How can a binder grip a site built largely from aliphatic side chains, prolines and backbone? Such a surface offers few charges to pair with, and nonpolar groups must fit closely to contribute much. The target here is proteasome assembly chaperone 1 from the grass family, Poaceae (possibly a single domain of it), and the binder is a nanobody. Every structure and effect described is computed, and none rests on a binding measurement.

The target sequence is: MEDVVTDAPPPSRFSPDDLDNFAAPPPQPTPILVVSPANPSPAPRRLLILLISPTSLALLPHLPSPPPLHASLLLPELPLERSQPPIRVYLHAPSGTLLAAAHGPAPVPAHRARAVARSLVSALQPEEVLVLDAVRSGAYRGRLAADEPVEGKLETRAARGRGGVGAARGVAALAPPGSVVDGLGAAVLAECEMRGKAASMVVTWPEGARPAEFGVMRRVAAELGVDPAKAAAGRVAGRAELDALYT

The starting nanobody is: DVQLVESGGGLVQPGGSLRLSCAASGFTSSLKIMGWFRQAPGKEREFIGAIAVDSSRTWYAVSEKGRFTISRDNSKNTLYLQMNSLRPEDTAVYYCAANRPAVIRYNNMDYWGQGTLVTVSS

Predicted starting complex, target first:
Amino acid sequence: MEDVVTDAPPPSRFSPDDLDNFAAPPPQPTPILVVSPANPSPAPRRLLILLISPTSLALLPHLPSPPPLHASLLLPELPLERSQPPIRVYLHAPSGTLLAAAHGPAPVPAHRARAVARSLVSALQPEEVLVLDAVRSGAYRGRLAADEPVEGKLETRAARGRGGVGAARGVAALAPPGSVVDGLGAAVLAECEMRGKAASMVVTWPEGARPAEFGVMRRVAAELGVDPAKAAAGRVAGRAELDALYT
Amino acid sequence: DVQLVESGGGLVQPGGSLRLSCAASGFTSSLKIMGWFRQAPGKEREFIGAIAVDSSRTWYAVSEKGRFTISRDNSKNTLYLQMNSLRPEDTAVYYCAANRPAVIRYNNMDYWGQGTLVTVSS
Repeated sequence: MEDVVTDAPPPSRFSPDDLDNFAAPPPQPTPILVVSPANPSPAPRRLLILLISPTSLALLPHLPSPPPLHASLLLPELPLERSQPPIRVYLHAPSGTLLAAAHGPAPVPAHRARAVARSLVSALQPEEVLVLDAVRSGAYRGRLAADEPVEGKLETRAARGRGGVGAARGVAALAPPGSVVDGLGAAVLAECEMRGKAASMVVTWPEGARPAEFGVMRRVAAELGVDPAKAAAGRVAGRAELDALYT
Repeated sequence: DVQLVESGGGLVQPGGSLRLSCAASGFTSSLKIMGWFRQAPGKEREFIGAIAVDSSRTWYAVSEKGRFTISRDNSKNTLYLQMNSLRPEDTAVYYCAANRPAVIRYNNMDYWGQGTLVTVSS
């Protein structure tokens, strides 16, 4: 098996902490988006779905056929193997939709979320954006209980003017008001707002719930041609399963 | 605007080595990515590898087997491709390319050089 050798740091006799104690932090390098050679030119009015929550990622193994890889997002400061960029972007050819999967356990670090959001939106230039994320208990102002599912949305002004983005139509505004969202999904929503781009962010609870438990996930599944029987049995995909599906 | 000029191509025997250079001139401060491509006769252009200007991080096409090394001299705005253990199938026109955004599109970069021919034959 061949390994792709990347720009991993050279072996060092010193811990990284020896250098960090006394210096200003280095400038954050620009995230790099590598677009696959087999991709067609992006069509106008393309939808980008950013899949962050484990529930949303669980839809990917159930697609009728594996979508081709459109792009990979790389963070140059992270040690990377060829098969594990923080974000892989797939093309759902029947709809022209881009599916950006934020894989664990190498998630986008929170302090990099804004740069990653800018890179994704500027390079992919989607017409509309749908973000599928999970509620994080530290930022949510309402009650979280395992038997009380939450499904709520936040939208850019442009999305509200269009009646919502795709499957986010019919999702209620996130309550209670003033709940804070953060991380990659929030950064993408903010970037879209700054650009006047229509974006809806749907957050769900509990984390890891089956896709069929949420209307937004059922509607996304229908739009992507996911087999209804397989969608009902959906489970959180493991990293190895996602890698095998898209190698 | 930005001009890319390749040099260092020529005839080399199988098993030999060759170092290509790409001099960048003009408004080069806007560039984020530089890279190498090649096109063999009758074939589509093929990505070899690239370097991120700000971080000097490199990566290579999956098909590369470690025979080629990309480096850059920031002070001279010059990109290099060191090619070792050359084979007849490496015969191609080699192109330097560059992009303003930190995006690599295997078929669609902002700037291209005119290319330099590398012929590997006995």

Residues are numbered sequentially along each chain, not by an antibody scheme. Each mutant is made from and compared with the baseline, the best design so far.

What happens when binder Tyr106, which rests against target Pro37 from CDR3, becomes Arg? Predicted binding is far weaker, and the mutation is dropped. No reliable pose emerges, so the cause is uncertain, but a positive charge may be unwelcome on this part of the target.

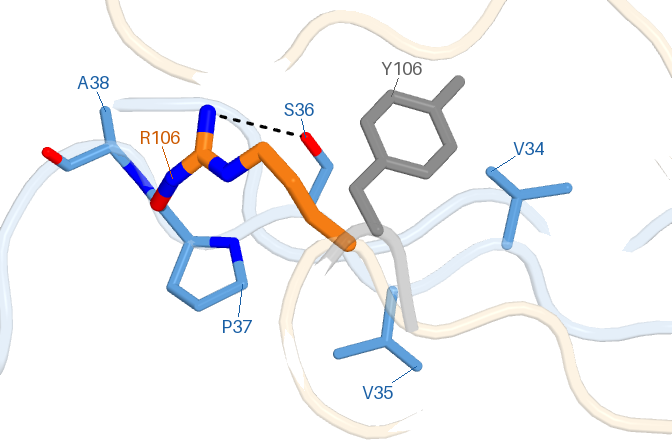
Tyr106 to Arg beside target Val34 to Ala38, with the old side chain gray, the new one orange and target residues blue. Only one of the repeated predictions is pictured each time, with dashes for its possible hydrogen bonds; the description keeps to bonds found in a majority of the models.

What about Tyr106 to Glu together with Trp59 to Phe in CDR2, where the old rings touch target Pro37 and Ile32, respectively? The modelled interface improves, and this double mutant becomes the baseline. In a shifted pose, Phe59 meets target Ile32, Val34 and Leu74, Glu106 still lies against Pro37, and binder Ala52 reaches Ile32. The nanobody may sit better on the hydrophobic patch, but neither mutation can take the credit alone.

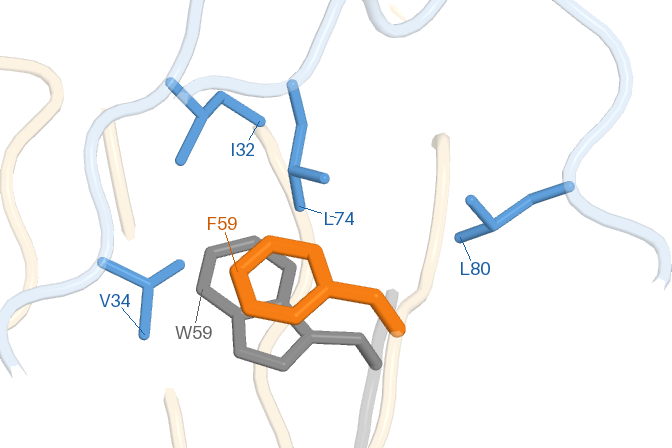
Trp59 to Phe among target Ile32, Val34, Leu74 and Leu80.

Does Asn107 to Arg matter, at a CDR3 position with no persistent target contact? Predicted affinity is about the same, so the baseline stays. The pose moves and binder Ala102 gains a contact with target Ile32, but Arg107 finds no steady partner, which probably explains why it is tolerated.

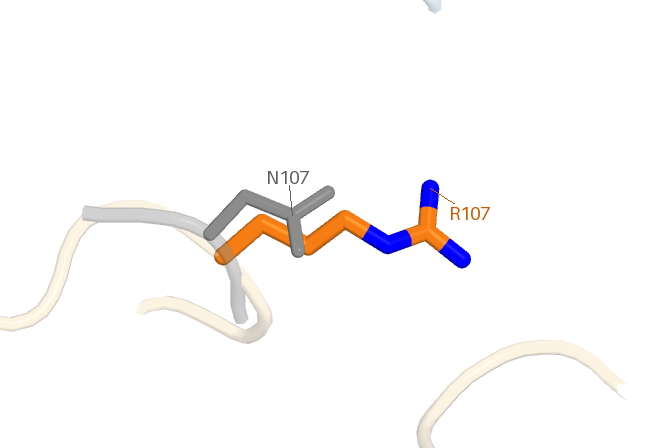
Asn107 to Arg, with no target residue near enough to draw.

Binder Ile104 in CDR3 nestles against target Ile32 and Val34 while its backbone hydrogen-bonds to that of Leu33 and Val35. How does Ile104 to Tyr fare? It is strongly disfavored by the calculation, and Ile104 is kept. The mutant cannot be placed with confidence. A β-branched aliphatic residue suits strand pairing, and a long aromatic one may crowd the target enough to separate the backbones.

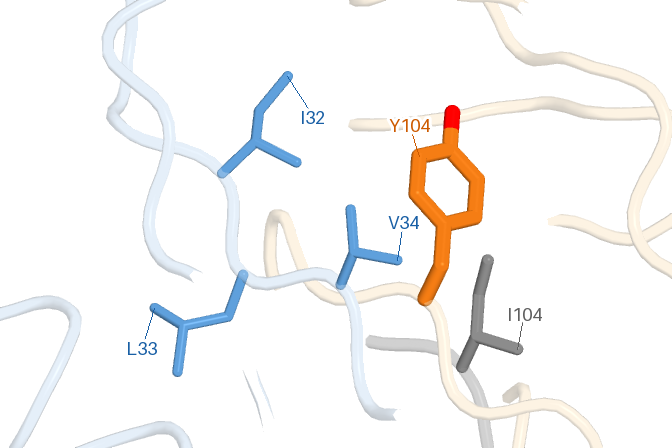
Ile104 to Tyr beside target Ile32, Leu33 and Val34.

In CDR2, Arg57 hydrogen-bonds to the backbone of target Pro76 and Leu78 and lies along Pro76 and Leu80. What does Arg57 to Ala do? Predicted binding is essentially unchanged, and the baseline retains Arg. Ala57 only grazes Pro76, the pose shifts, and binder Asp54 stops packing against target Pro29. The contacts do not explain this tolerance; perhaps the arginine's hydrogen bonds only repay the cost of ordering it and removing its water.

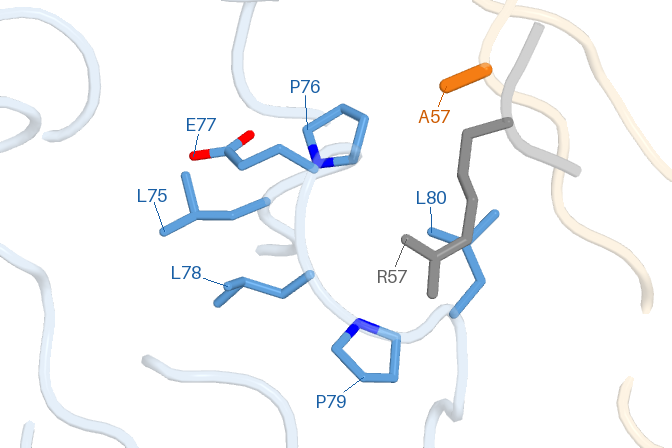
Arg57 to Ala beside the target stretch from Leu75 to Leu80.

What follows from Ala102 to Arg in CDR3, where the alanine touches target Thr30 and pairs its backbone with Leu33? The modelled interface deteriorates sharply, so Ala102 stays. No dependable complex is predicted. With the two backbones so close, there is probably room for a methyl group but not for a long, charged side chain.

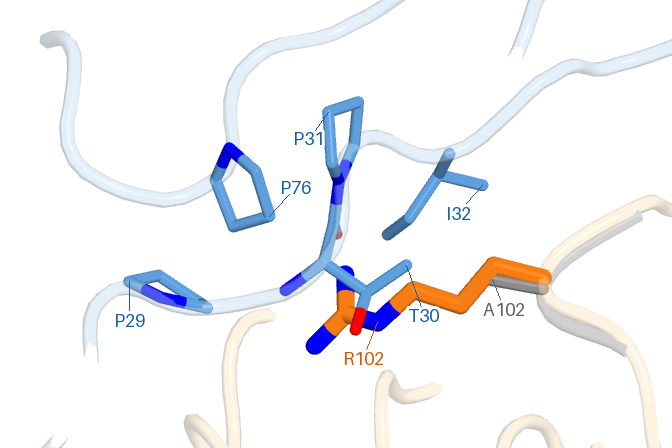
Ala102 to Arg, laid onto the baseline pose, near target Pro29 to Ile32 and Pro76.

Binder Asp54 in CDR2 sits against target Pro29 and hydrogen-bonds to both the backbone and side chain of Thr30. How does Asp54 to Ser compare? Predicted affinity is much lower, and the mutant is set aside. Ser54 merely brushes Pro29. In the altered pose, binder Ala52 leaves target Ile32 and Glu106 leaves Pro37, although binder Ala102 picks up Ile32. Serine's short hydroxyl side chain probably cannot reproduce the carboxylate's hydrogen bonds.

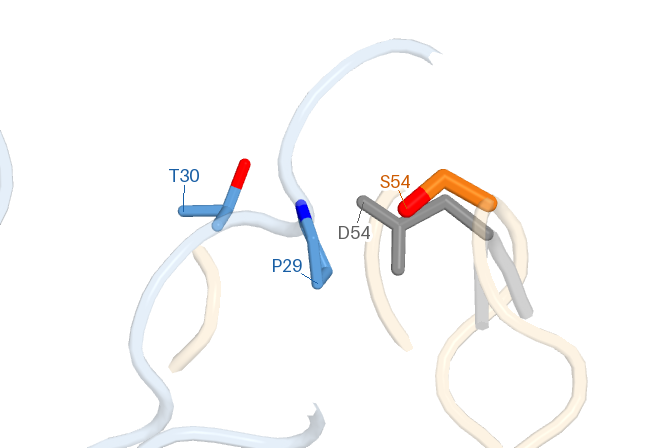
Asp54 to Ser beside target Pro29 and Thr30.

And Asp54 to Tyr, at that same contact with Pro29 and Thr30? Predicted binding is weaker, though the loss is smaller than with Ser, and Asp54 remains. The nanobody shifts, Tyr54 lies against target Asp7, Ala8 and Pro9, and binder Ala52 loses Ile32. The ring's new packing may partly offset the missing bonds to Thr30.

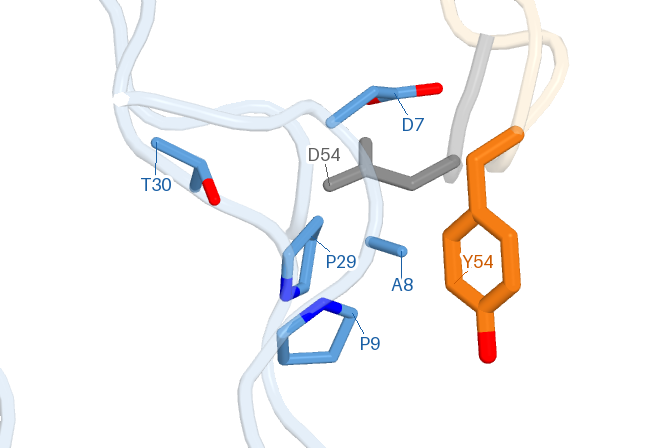
Asp54 to Tyr with target Asp7, Ala8, Pro9, Pro29 and Thr30.

Binder Thr58 in CDR2 skims target Leu80, and Val103 in CDR3 lightly touches target Leu33, Val35 and Ala123. What comes of combining Thr58 to Ile with Val103 to Trp? The pair is heavily disfavored by the calculation, and neither mutation is kept. There is no trustworthy pose to inspect. A bulky indole between the backbone-paired positions 102 and 104 could disturb that pairing, but Ile58 may also be responsible.

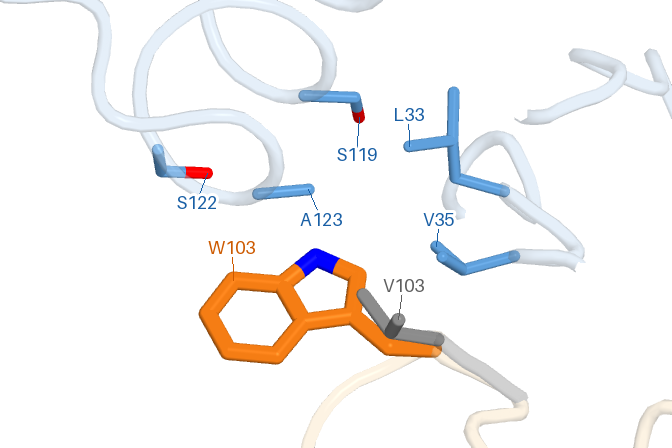
Val103 to Trp near target Leu33, Val35, Ser119, Ser122 and Ala123.

What is the effect of Arg105 to Asn in CDR3, given that the arginine leans on target Val35 and hydrogen-bonds to the backbone of Ala123? Predicted affinity is higher, making this the new baseline. Asn105 has only a light contact with Val35, and binder Glu106 loses its packing against target Pro37, so the contacts do not account for the gain. A shorter, neutral side chain may simply cost less to hold at the interface.

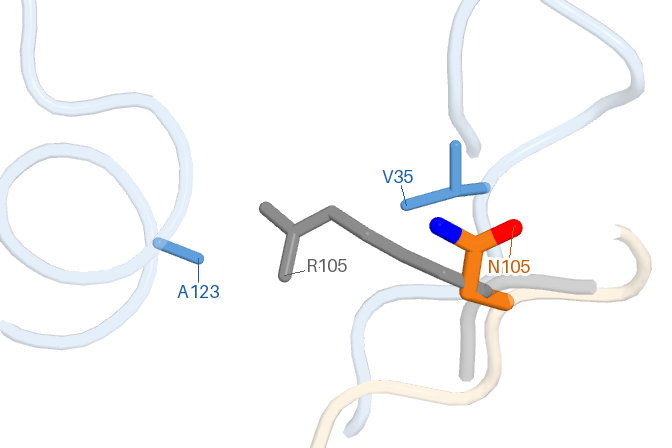
Arg105 to Asn beside target Val35 and Ala123.

Binder Phe59 now touches target Ile32, Leu74 and Leu80. What does Phe59 to Trp, a return to the starting residue, bring? The modelled interface improves, and Trp59 joins the baseline. The indole spans target Val34, Leu74, Leu80, Glu81 and Arg82. The nanobody framework also engages Arg82, through a backbone hydrogen bond from Tyr60 and packing by Val62. The larger ring seems to fill this patch better, which suggests that the earlier double mutant owes its gain more to Glu106 than to Phe59.

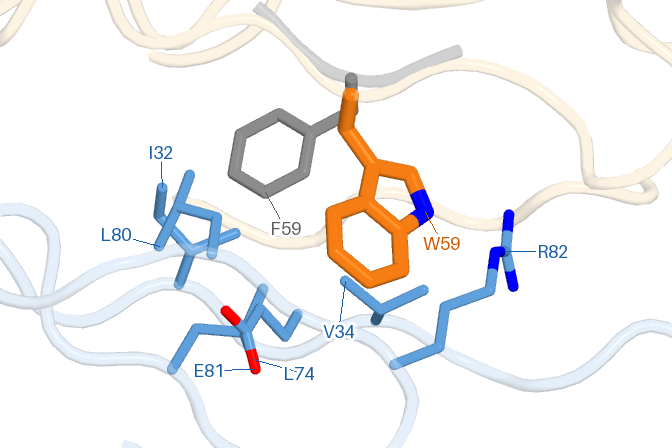
Phe59 to Trp among target Ile32, Val34, Leu74, Leu80, Glu81 and Arg82.

How does the nanobody respond to Trp59 to Ser at that patch, along with Lys32 to Arg in CDR1, where the lysine just reaches target Thr30? Predicted binding is far weaker, and the baseline stands. The calculation finds no convincing placement. Losing the indole's broad nonpolar surface is the likelier cause, although the two mutations are not tested separately.

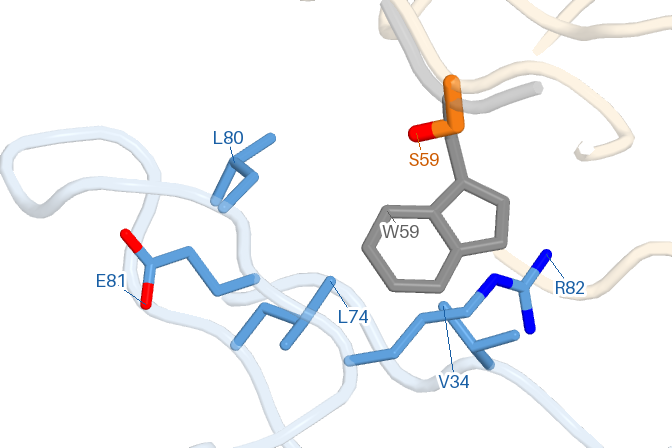
Trp59 to Ser, laid onto the baseline pose, with target Val34, Leu74, Leu80, Glu81 and Arg82.

In this baseline, binder Glu106 contacts target Val34 and Pro37 and forms a salt bridge with Arg82, while binder Ile33 in CDR1 has no consistent target partner. What do Ile33 to Leu and Glu106 to Arg do together? Predicted affinity is much lower, and both are discarded. Again no pose is reliable. Arg106 would replace attraction to Arg82 with repulsion, in keeping with the result for Tyr106 to Arg, but a contribution from binder Leu33 cannot be excluded.

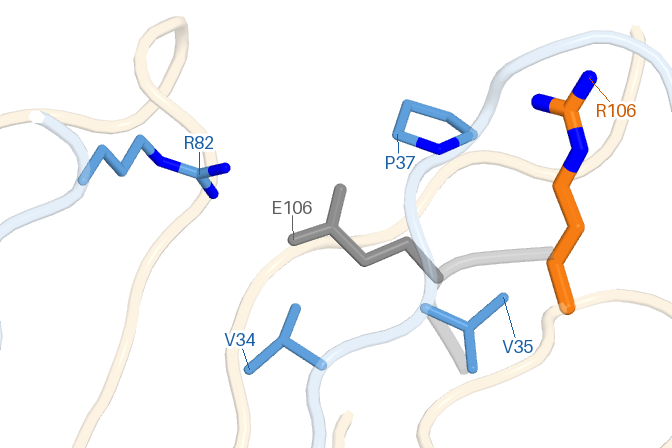
Glu106 to Arg, laid onto the baseline pose, near target Val34, Val35, Pro37 and Arg82.

What if Trp59 to Phe, at the patch spanning target Val34, Leu74 and Leu80 to Arg82, accompanies Asn99 to Asp, at a CDR3 position without steady target contact? The modelled interface deteriorates greatly, and the baseline is unchanged. The pose shifts, Phe59 packs against only Ile32 and Leu74, and binder Tyr60, Val62 and Glu106 lose their links to Arg82. The smaller ring probably explains part of this. The drop exceeds the earlier gap between Phe and Trp, so Asp99, still without a target partner, may add an indirect penalty.

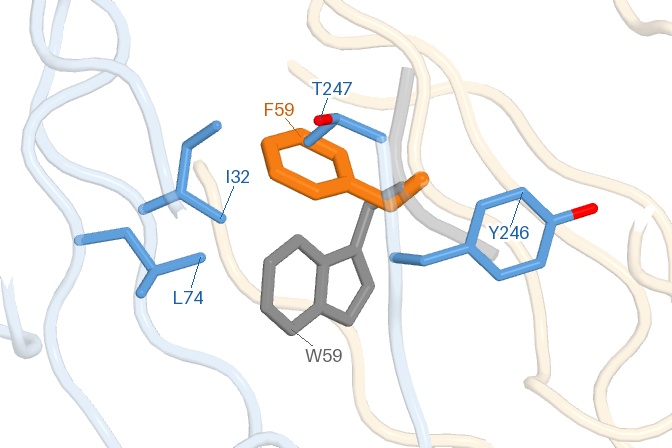
Trp59 to Phe, with the baseline binder laid onto the mutant's pose, near target Ile32, Leu74, Tyr246 and Thr247.

Which design comes out best overall? It carries Arg105 to Asn and Tyr106 to Glu, with Trp back at position 59. Its predicted binding is far stronger than that of the start, and its interface is modelled with confidence.

Its sequence is: DVQLVESGGGLVQPGGSLRLSCAASGFTSSLKIMGWFRQAPGKEREFIGAIAVDSSRTWYAVSEKGRFTISRDNSKNTLYLQMNSLRPEDTAVYYCAANRPAVINENNMDYWGQGTLVTVSS

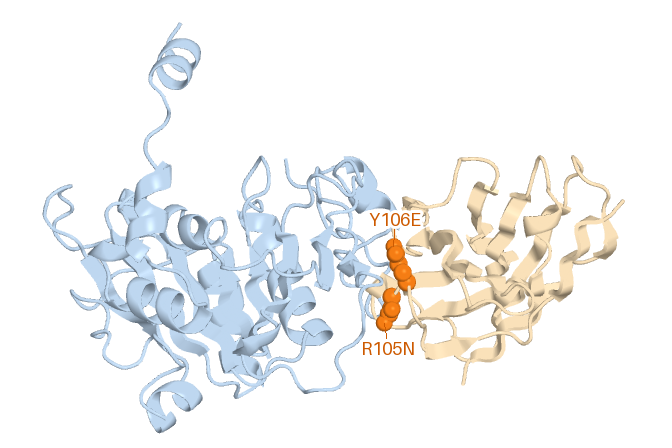
The final complex, with the target pale blue, the binder pale orange and the side chains that differ from the start, Asn105 and Glu106, as orange spheres.

What, then, does this target want from a binder? The predictions favor a CDR3 that pairs its backbone with target Leu33 and Val35, with a small Ala at 102, a branched aliphatic Ile at 104 and neutral Asn over Arg at 105. In CDR2 they favor Asp54 for hydrogen bonding to target Thr30 and a broad Trp59 ring over Val34, Leu74 and Leu80. Target Arg82 is met by acidic Glu106 and by the framework. Binder positions 57 and 107 tolerate the one substitution tried at each. The calculation disfavors Arg at 102 or 106, Tyr at 104, and Ser or Tyr at 54. It also argues against a smaller side chain at 59 and, less certainly, against extra bulk at 103 or an acid at 99.